# Nanobody mutations against a bacterial PIN domain protein

The starting design is a 120-residue nanobody that sits across several helices and a loop of a bacterial PIN domain-containing protein. All structures and binding outcomes here are computed predictions, not measurements.

Target: MRILFDTNVLLDALLARAPHQHNAVRLLDAVETGRLEGCLAATTLTTLAYFLERAYGPAQTRDDLAHLLRRFEVLPVTRQTIEAALGAGWKDFEDAVLHEAARLADADSLVTRNAPDFRAATLSVYTPAELLAALA

Starting nanobody: QVQLQESGGGLVQAGGSLRLSCAASGSTLSSSIHGWYRQAPGKQRELVAHSYGEDLMDYADSVKGRFTISRDNAKNTVYLQMNSLKPEDTAVYYCNAIERRGPYGFEEYWGQGTQVTVSS

Numbering runs sequentially along each chain, without an antibody scheme. The nanobody's CDR1 touches target Leu15, Ala55 and Tyr56, while CDR2 forms salt bridges with target Arg17 and Arg54. CDR3 covers target Leu14, Ala16 and Leu28 and pairs with target Asp64. Each candidate carries mutations in the parent, the best nanobody so far, and is compared with it.

## Candidate 1

Should Leu56 to Lys be a priority? No, predicted binding falls, and the parent stays.

In CDR2, Leu56 lies against target Tyr50, Phe51 and Arg54. Lysine yields no reliable docking, perhaps because it brings positive charge to an aromatic patch beside an arginine.

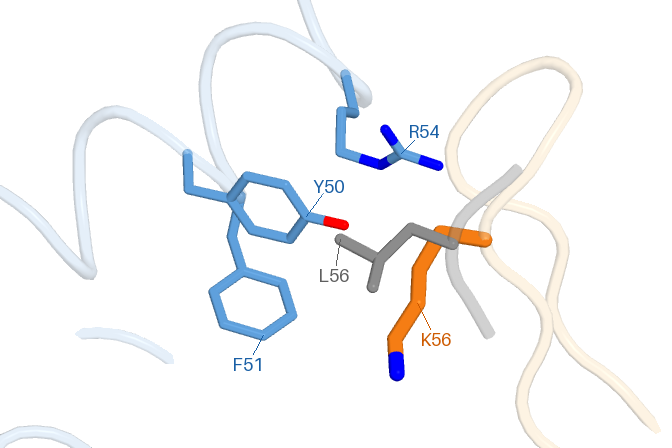
Leu56 to Lys near target Tyr50, Phe51 and Arg54, with the old side chain gray, the new orange and target residues blue. Only one of the repeated predictions is pictured each time, with dashes for its possible hydrogen bonds; the text counts only contacts that most of the models share.

## Candidate 2

With Tyr52 to Phe and Tyr104 to Gln, does the nanobody hold on differently? Yes, its predicted hold is far weaker, so both are dropped.

Tyr52 in CDR2 touches target Leu15, Phe51, Arg54 and Ala55. Tyr104 in CDR3 meets target Leu14 and Leu28 and hydrogen-bonds to His67. Losing a hydroxyl at one site and a ring at the other leaves the placement uncertain, and either could be responsible.

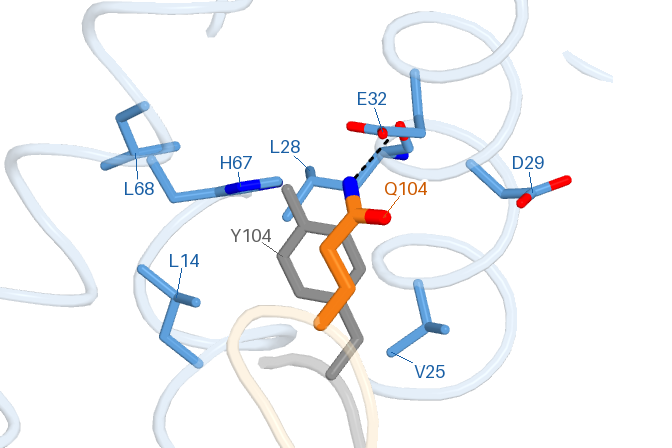
Tyr104 to Gln near target Leu14, Leu28 and His67.

## Candidate 3

Would Tyr104 to Ser, Phe106 to Trp and Glu108 to Ser compromise the hold? Yes, it is predicted to loosen, and the parent remains.

In CDR3, neither serine keeps steady contact, although Glu108 only grazed target Gln21. Trp106 retains target Ala13 and Ala16 but trades Leu14 for Val25. Losing the tyrosine's broad nonpolar surface is a plausible cause.

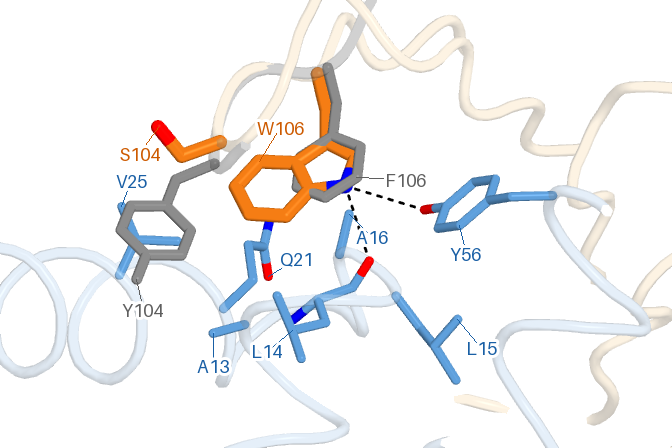
Phe106 to Trp and Tyr104 to Ser near target Ala13, Leu14, Ala16 and Val25.

## Candidate 4

Are Tyr52 to Pro and Pro103 to Leu harmful or helpful? Helpful, by prediction, making this the new parent.

Pro52 keeps only target Leu15, but CDR3's Leu103 fits against target Leu14, Asp64 and His67, where proline hardly reached. Nanobody His50 gains hydrogen bonds to the backbone of target Leu15 and Ala16, while framework Tyr37 loses one to Ala18. The nanobody appears to reseat itself, and neither mutation can take sole credit.

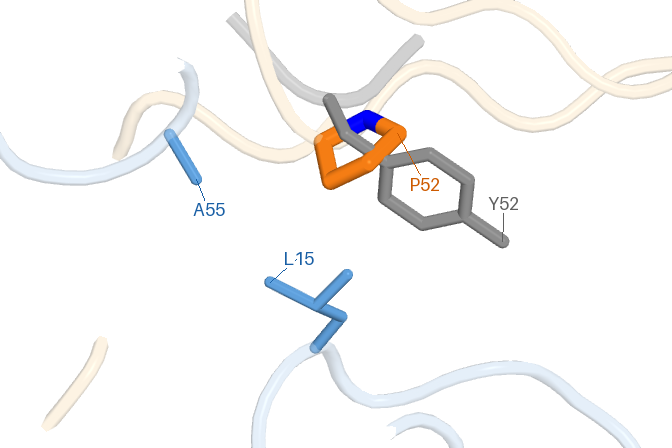
Tyr52 to Pro near target Leu15 and Ala55, with the old binder laid onto the new pose.

## Candidate 5

Can Ile98 to Lys be ordered without fear of losing binding? Yes, predicted binding improves, and Lys98 is carried forward.

This CDR3 isoleucine simply rests on target Ala16. Lysine hydrogen-bonds to that residue's backbone and to target Gln21, suggesting that a flexible donor suits the loop's polar edge.

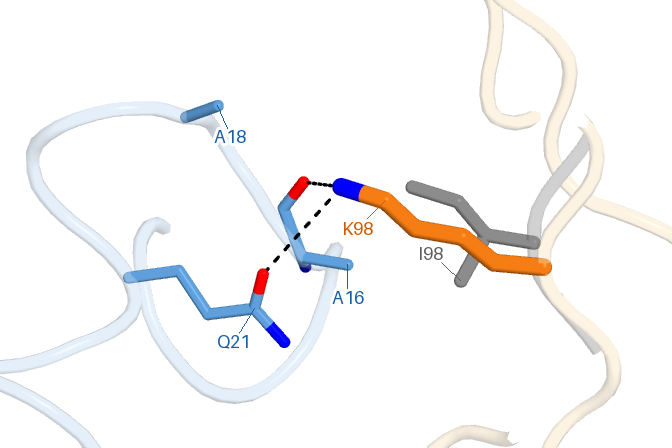
Ile98 to Lys near target Ala16, Ala18 and Gln21.

## Candidate 6

What do Pro52 to Phe and Arg100 to Glu do to affinity? Predicted affinity drops sharply, and both are discarded.

In the parent, Pro52 touches target Leu15, and CDR3's Arg100 lies on target Tyr56 and forms a salt bridge with Asp64. The candidate has no dependable pose. Glutamate may repel that aspartate, and phenylalanine may crowd the space proline occupies.

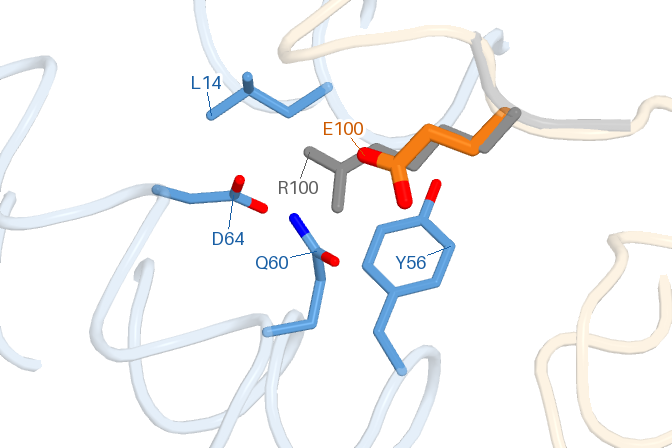
Arg100 to Glu near target Tyr56, Gln60 and Asp64.

## Candidate 7

Do Ile33 to Phe and Lys98 to Arg deserve priority? No, predicted binding falls steeply, so the parent stands.

Phe33 in CDR1 adds target Ala16 to its Leu15 and Tyr56 contacts. Arg98 keeps the backbone bond but loses target Gln21, and nanobody His50 loses its bond to target Leu15. The bulkier pair may disturb the fit around the loop.

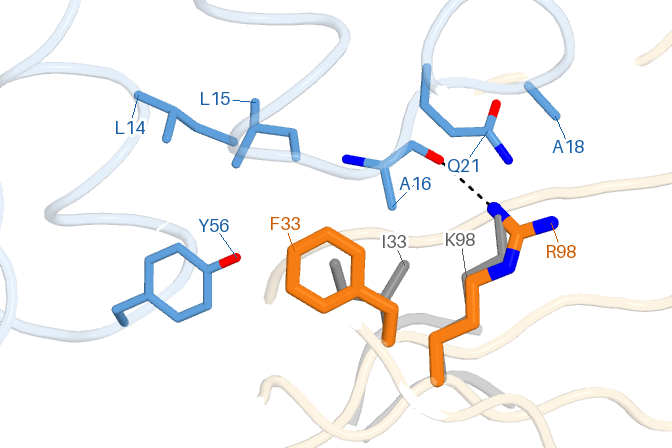
Ile33 to Phe and Lys98 to Arg near target Leu15, Ala16, Gln21 and Tyr56.

## Candidate 8

Does swapping in Asp58 to Glu and Glu108 to Asp change the hold? Yes, the modelled hold tightens, and both enter the parent.

CDR2's Asp58 now only brushes target Arg17, whereas the longer glutamate makes a salt bridge, a likely source of the gain. Position 108 has no steady contact either way. Nanobody Phe106 picks up target Leu14, while Lys98 loses its backbone bond.

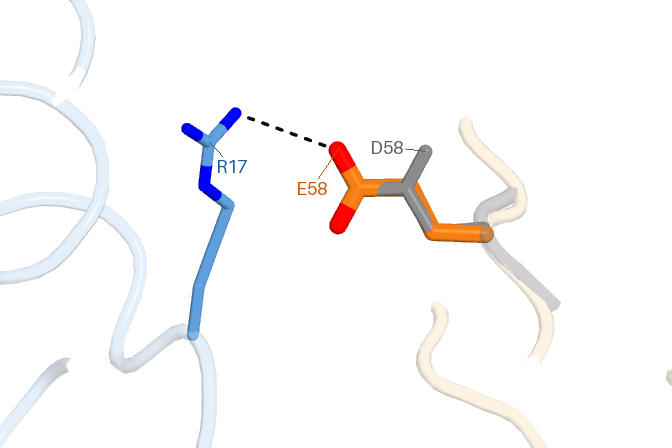
Asp58 to Glu beside target Arg17.

## Candidate 9

Are Leu103 to Phe and Phe106 to Val likely to compromise the hold? Yes, severely in the prediction, and neither is kept.

Phe103 reaches additionally to target Leu68, but the smaller Val106 loses target Leu14. Nanobody Tyr104 gains a hydrogen bond to target Glu32, while His50 loses its bond to target Leu15. Redistributing bulk within CDR3 seems to unsettle the wider interface.

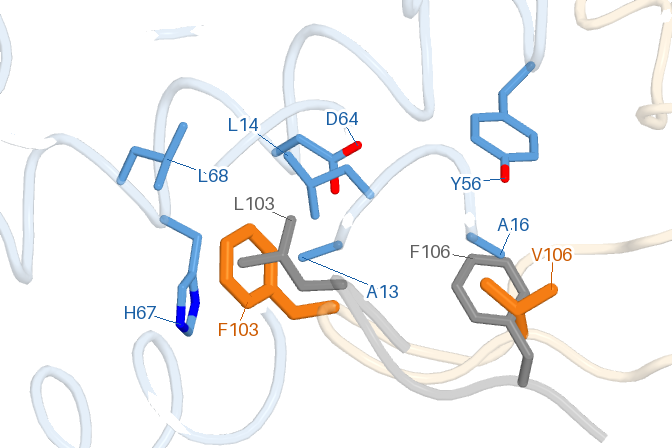
Leu103 to Phe and Phe106 to Val near target Leu14, Ala16, His67 and Leu68.

## Candidate 10

Do Asp55 to Gly and Tyr104 to Phe help or harm the complex? They are predicted to harm it, so the parent is retained.

Glycine removes CDR2's salt bridge with target Arg54. Tyr104 by now lies on target Ala13, Val25, Leu28 and Asp29, hydrogen-bonding to the last; phenylalanine keeps only Val25 and Leu28. Either lost polar link could matter.

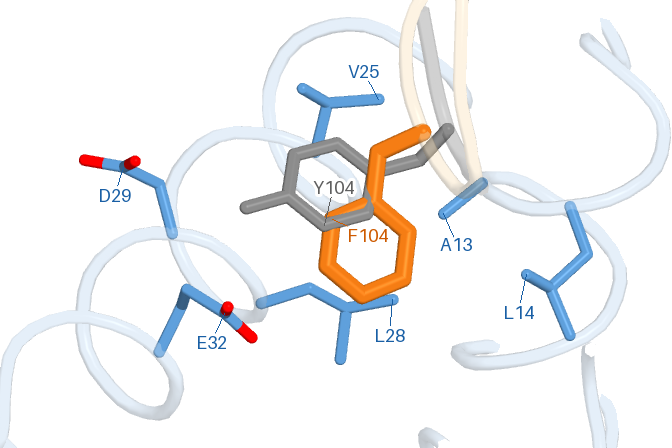
Tyr104 to Phe near target Ala13, Val25, Leu28 and Asp29.

## Candidate 11

Is it safe to order Pro52 to Lys with Glu58 to Asn? No, expected binding drops heavily, and both are set aside.

Lys52 leaves target Leu15 for Ala55 and Tyr56, and neutral Asn58 cannot keep the salt bridge with target Arg17. Nanobody His50 also loses its Leu15 bond and Arg17 contact, suggesting a weakened grip around the target loop.

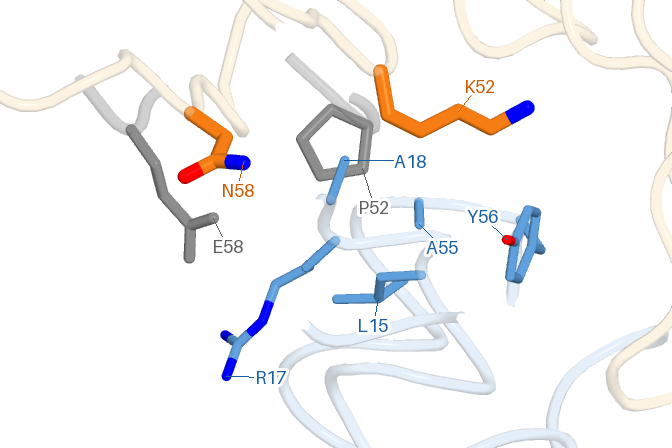
Pro52 to Lys and Glu58 to Asn near target Leu15, Arg17, Ala55 and Tyr56.

## Candidate 12

How does Ile33 to Leu affect affinity? Predicted affinity is about the same, and the parent is unchanged.

Both isomers touch target Leu15 and Tyr56, so this hydrophobic spot seems to accept either shape. Nanobody Glu58 adds packing against target Arg17 without evident benefit.

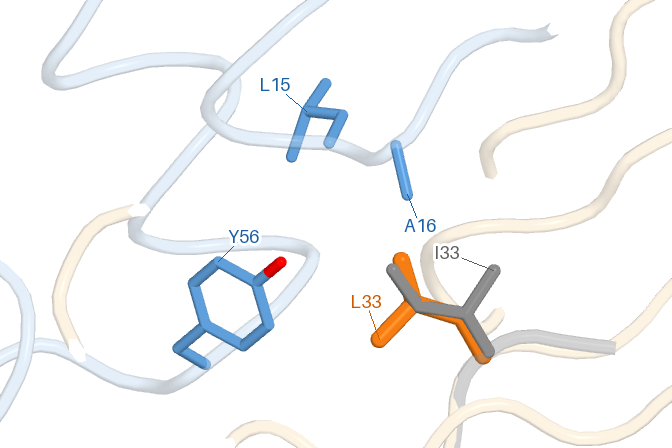
Ile33 to Leu near target Leu15, Ala16 and Tyr56.

## Candidate 13

Should Ser32 to Tyr, Ile33 to Leu and Gly105 to Leu be prioritized? Yes, predicted binding rises, and all three join the parent.

Leu33 again meets target Leu15 and Tyr56, and alone it was neutral. Positions 32 in CDR1 and 105 in CDR3 make no steady contact before or after. The contacts do not explain the gain, though a change in loop conformation is conceivable.

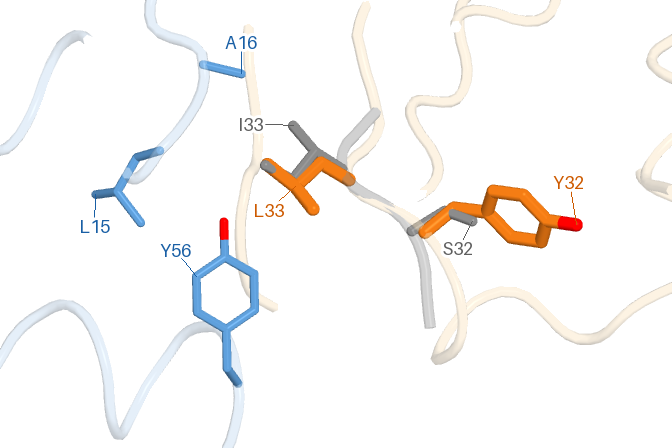
Ile33 to Leu and Ser32 to Tyr, shown with target Leu15, Ala16 and Tyr56.

## Candidate 14

With Leu56 to Phe and Glu58 to Asp, is the hold any different? Yes, the computed hold weakens, so the parent stays.

Phe56 keeps target Phe51 and gains Leu15 but gives up Arg54 and Ala55. Asp58 loses the salt bridge with target Arg17, again suggesting that aspartate is too short in this pose, though the ring may share the blame.

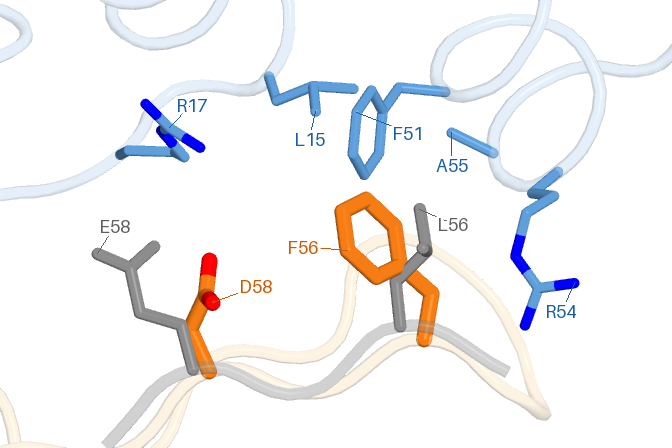
Leu56 to Phe and Glu58 to Asp near target Leu15, Arg17, Phe51 and Arg54.

## Candidate 15

Would His34 to Val and Gly53 to Ala compromise the hold? Probably not; it is predicted to stay about level, and neither is adopted.

Position 34 in CDR1 has no steady contact with either side chain. In CDR2, Ala53 settles against target Arg54 and Ala55, which glycine only skimmed, while nanobody Leu56 loses target Ala55.

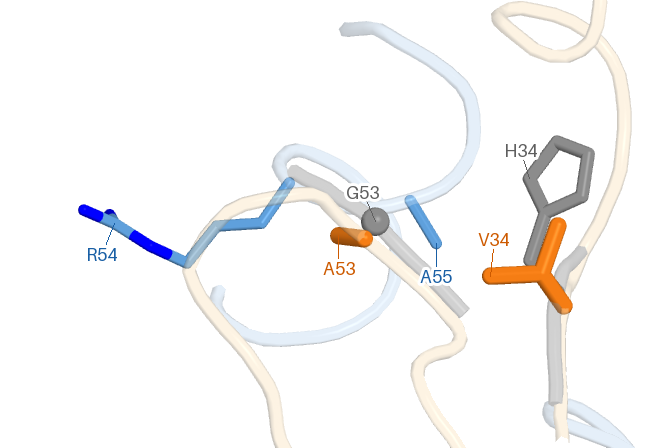
Gly53 to Ala and His34 to Val, shown with target Arg54 and Ala55.

## Candidate 16

Is Arg100 to Trp harmful or helpful? Very harmful, by prediction, and arginine stays.

Tryptophan touches target Gln60, abandoning Tyr56 and the salt bridge with Asp64. Nanobody Tyr104 also loses its hold on target Asp29. This lone mutation suggests that arginine's charge and reach help anchor CDR3.

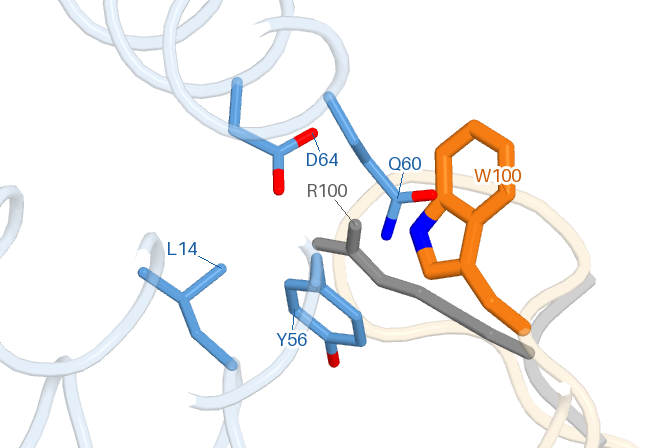
Arg100 to Trp near target Tyr56, Gln60 and Asp64.

## Candidate 17

Can Leu33 to Val and Tyr104 to Asn be ordered without worry? No, predicted binding declines, and the parent is kept.

Val33 retains target Tyr56 but loses Leu15. Asn104 still touches target Ala13, Val25 and Leu28 but no longer bonds to Asp29. Both side chains may simply be too short.

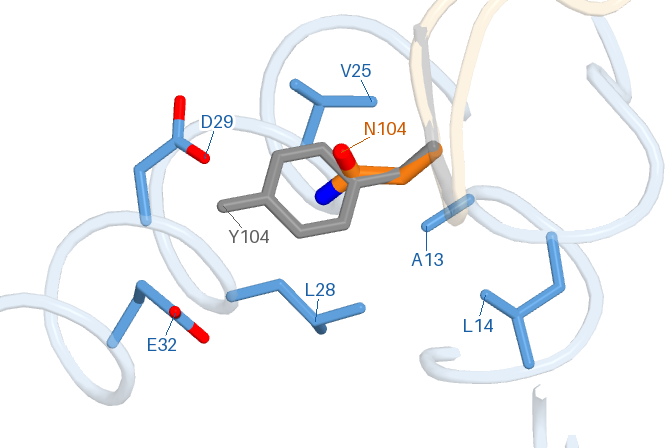
Tyr104 to Asn near target Ala13, Val25, Leu28 and Asp29.

## Candidate 18

What does Gly53 to Ala alone do to affinity? It has no discernible predicted effect, so glycine remains.

The added methyl again meets target Arg54 and Ala55 as nanobody Leu56 loses target Ala55. One small contact apparently offsets another.

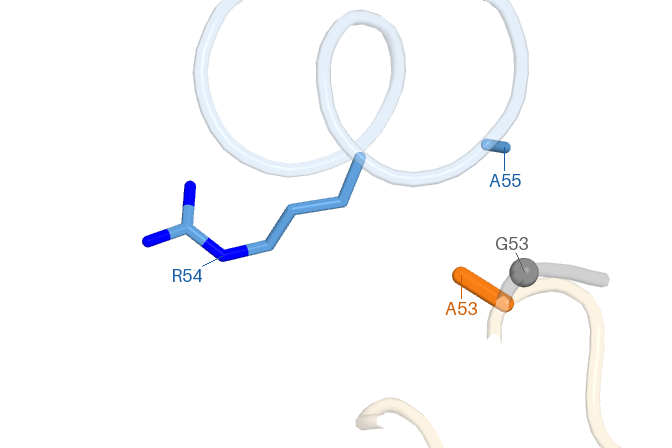
Gly53 to Ala beside target Arg54 and Ala55.

## What this target wants from a binder

Candidate 13 is the best design, with a confidently modelled interface and far better predicted binding than the start. It carries Tyr32, Leu33, Pro52, Glu58, Lys98, Leu103, Leu105 and Asp108.

Final nanobody: QVQLQESGGGLVQAGGSLRLSCAASGSTLSSYLHGWYRQAPGKQRELVAHSPGEDLMEYADSVKGRFTISRDNAKNTVYLQMNSLKPEDTAVYYCNAKERRGLYLFEDYWGQGTQVTVSS

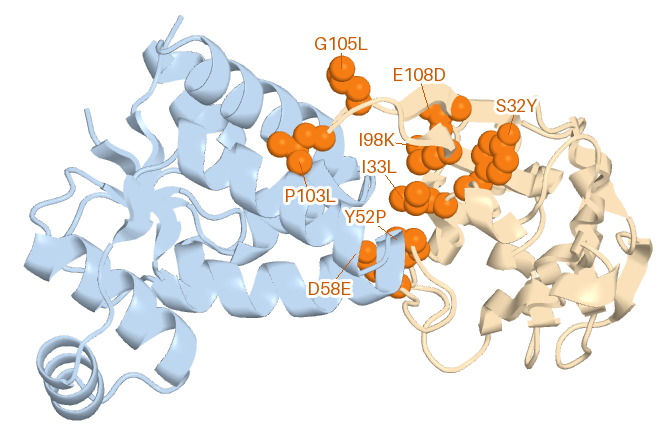
The final complex, with the target pale blue, the binder pale orange and side chains that differ from the start as orange spheres.

The predictions favor complementary charges: nanobody Arg100 opposite target Asp64, Asp55 opposite target Arg54, and Glu58, with its extra reach, opposite target Arg17. Along the target loop, they favor nanobody His50 bonding to the backbone, and Lys98, although its hydrogen bonds do not persist in the final model.

They also favor moderately sized nonpolar side chains: Leu or Ile at 33 and Pro52 against target Leu15, Leu56 on target Phe51, and Leu103 on target Leu14. Nanobody Phe106 covers target Ala16, while Tyr104 supplies both a ring for target Val25 and Leu28 and a hydroxyl for Asp29.

The predictions argue against lysine at 56, tryptophan at 100, breaking the salt bridges, replacing Tyr104, and phenylalanine at 33, 52, 56 or 103. Only the first two warnings rest on lone mutations; the others are inferred from combinations.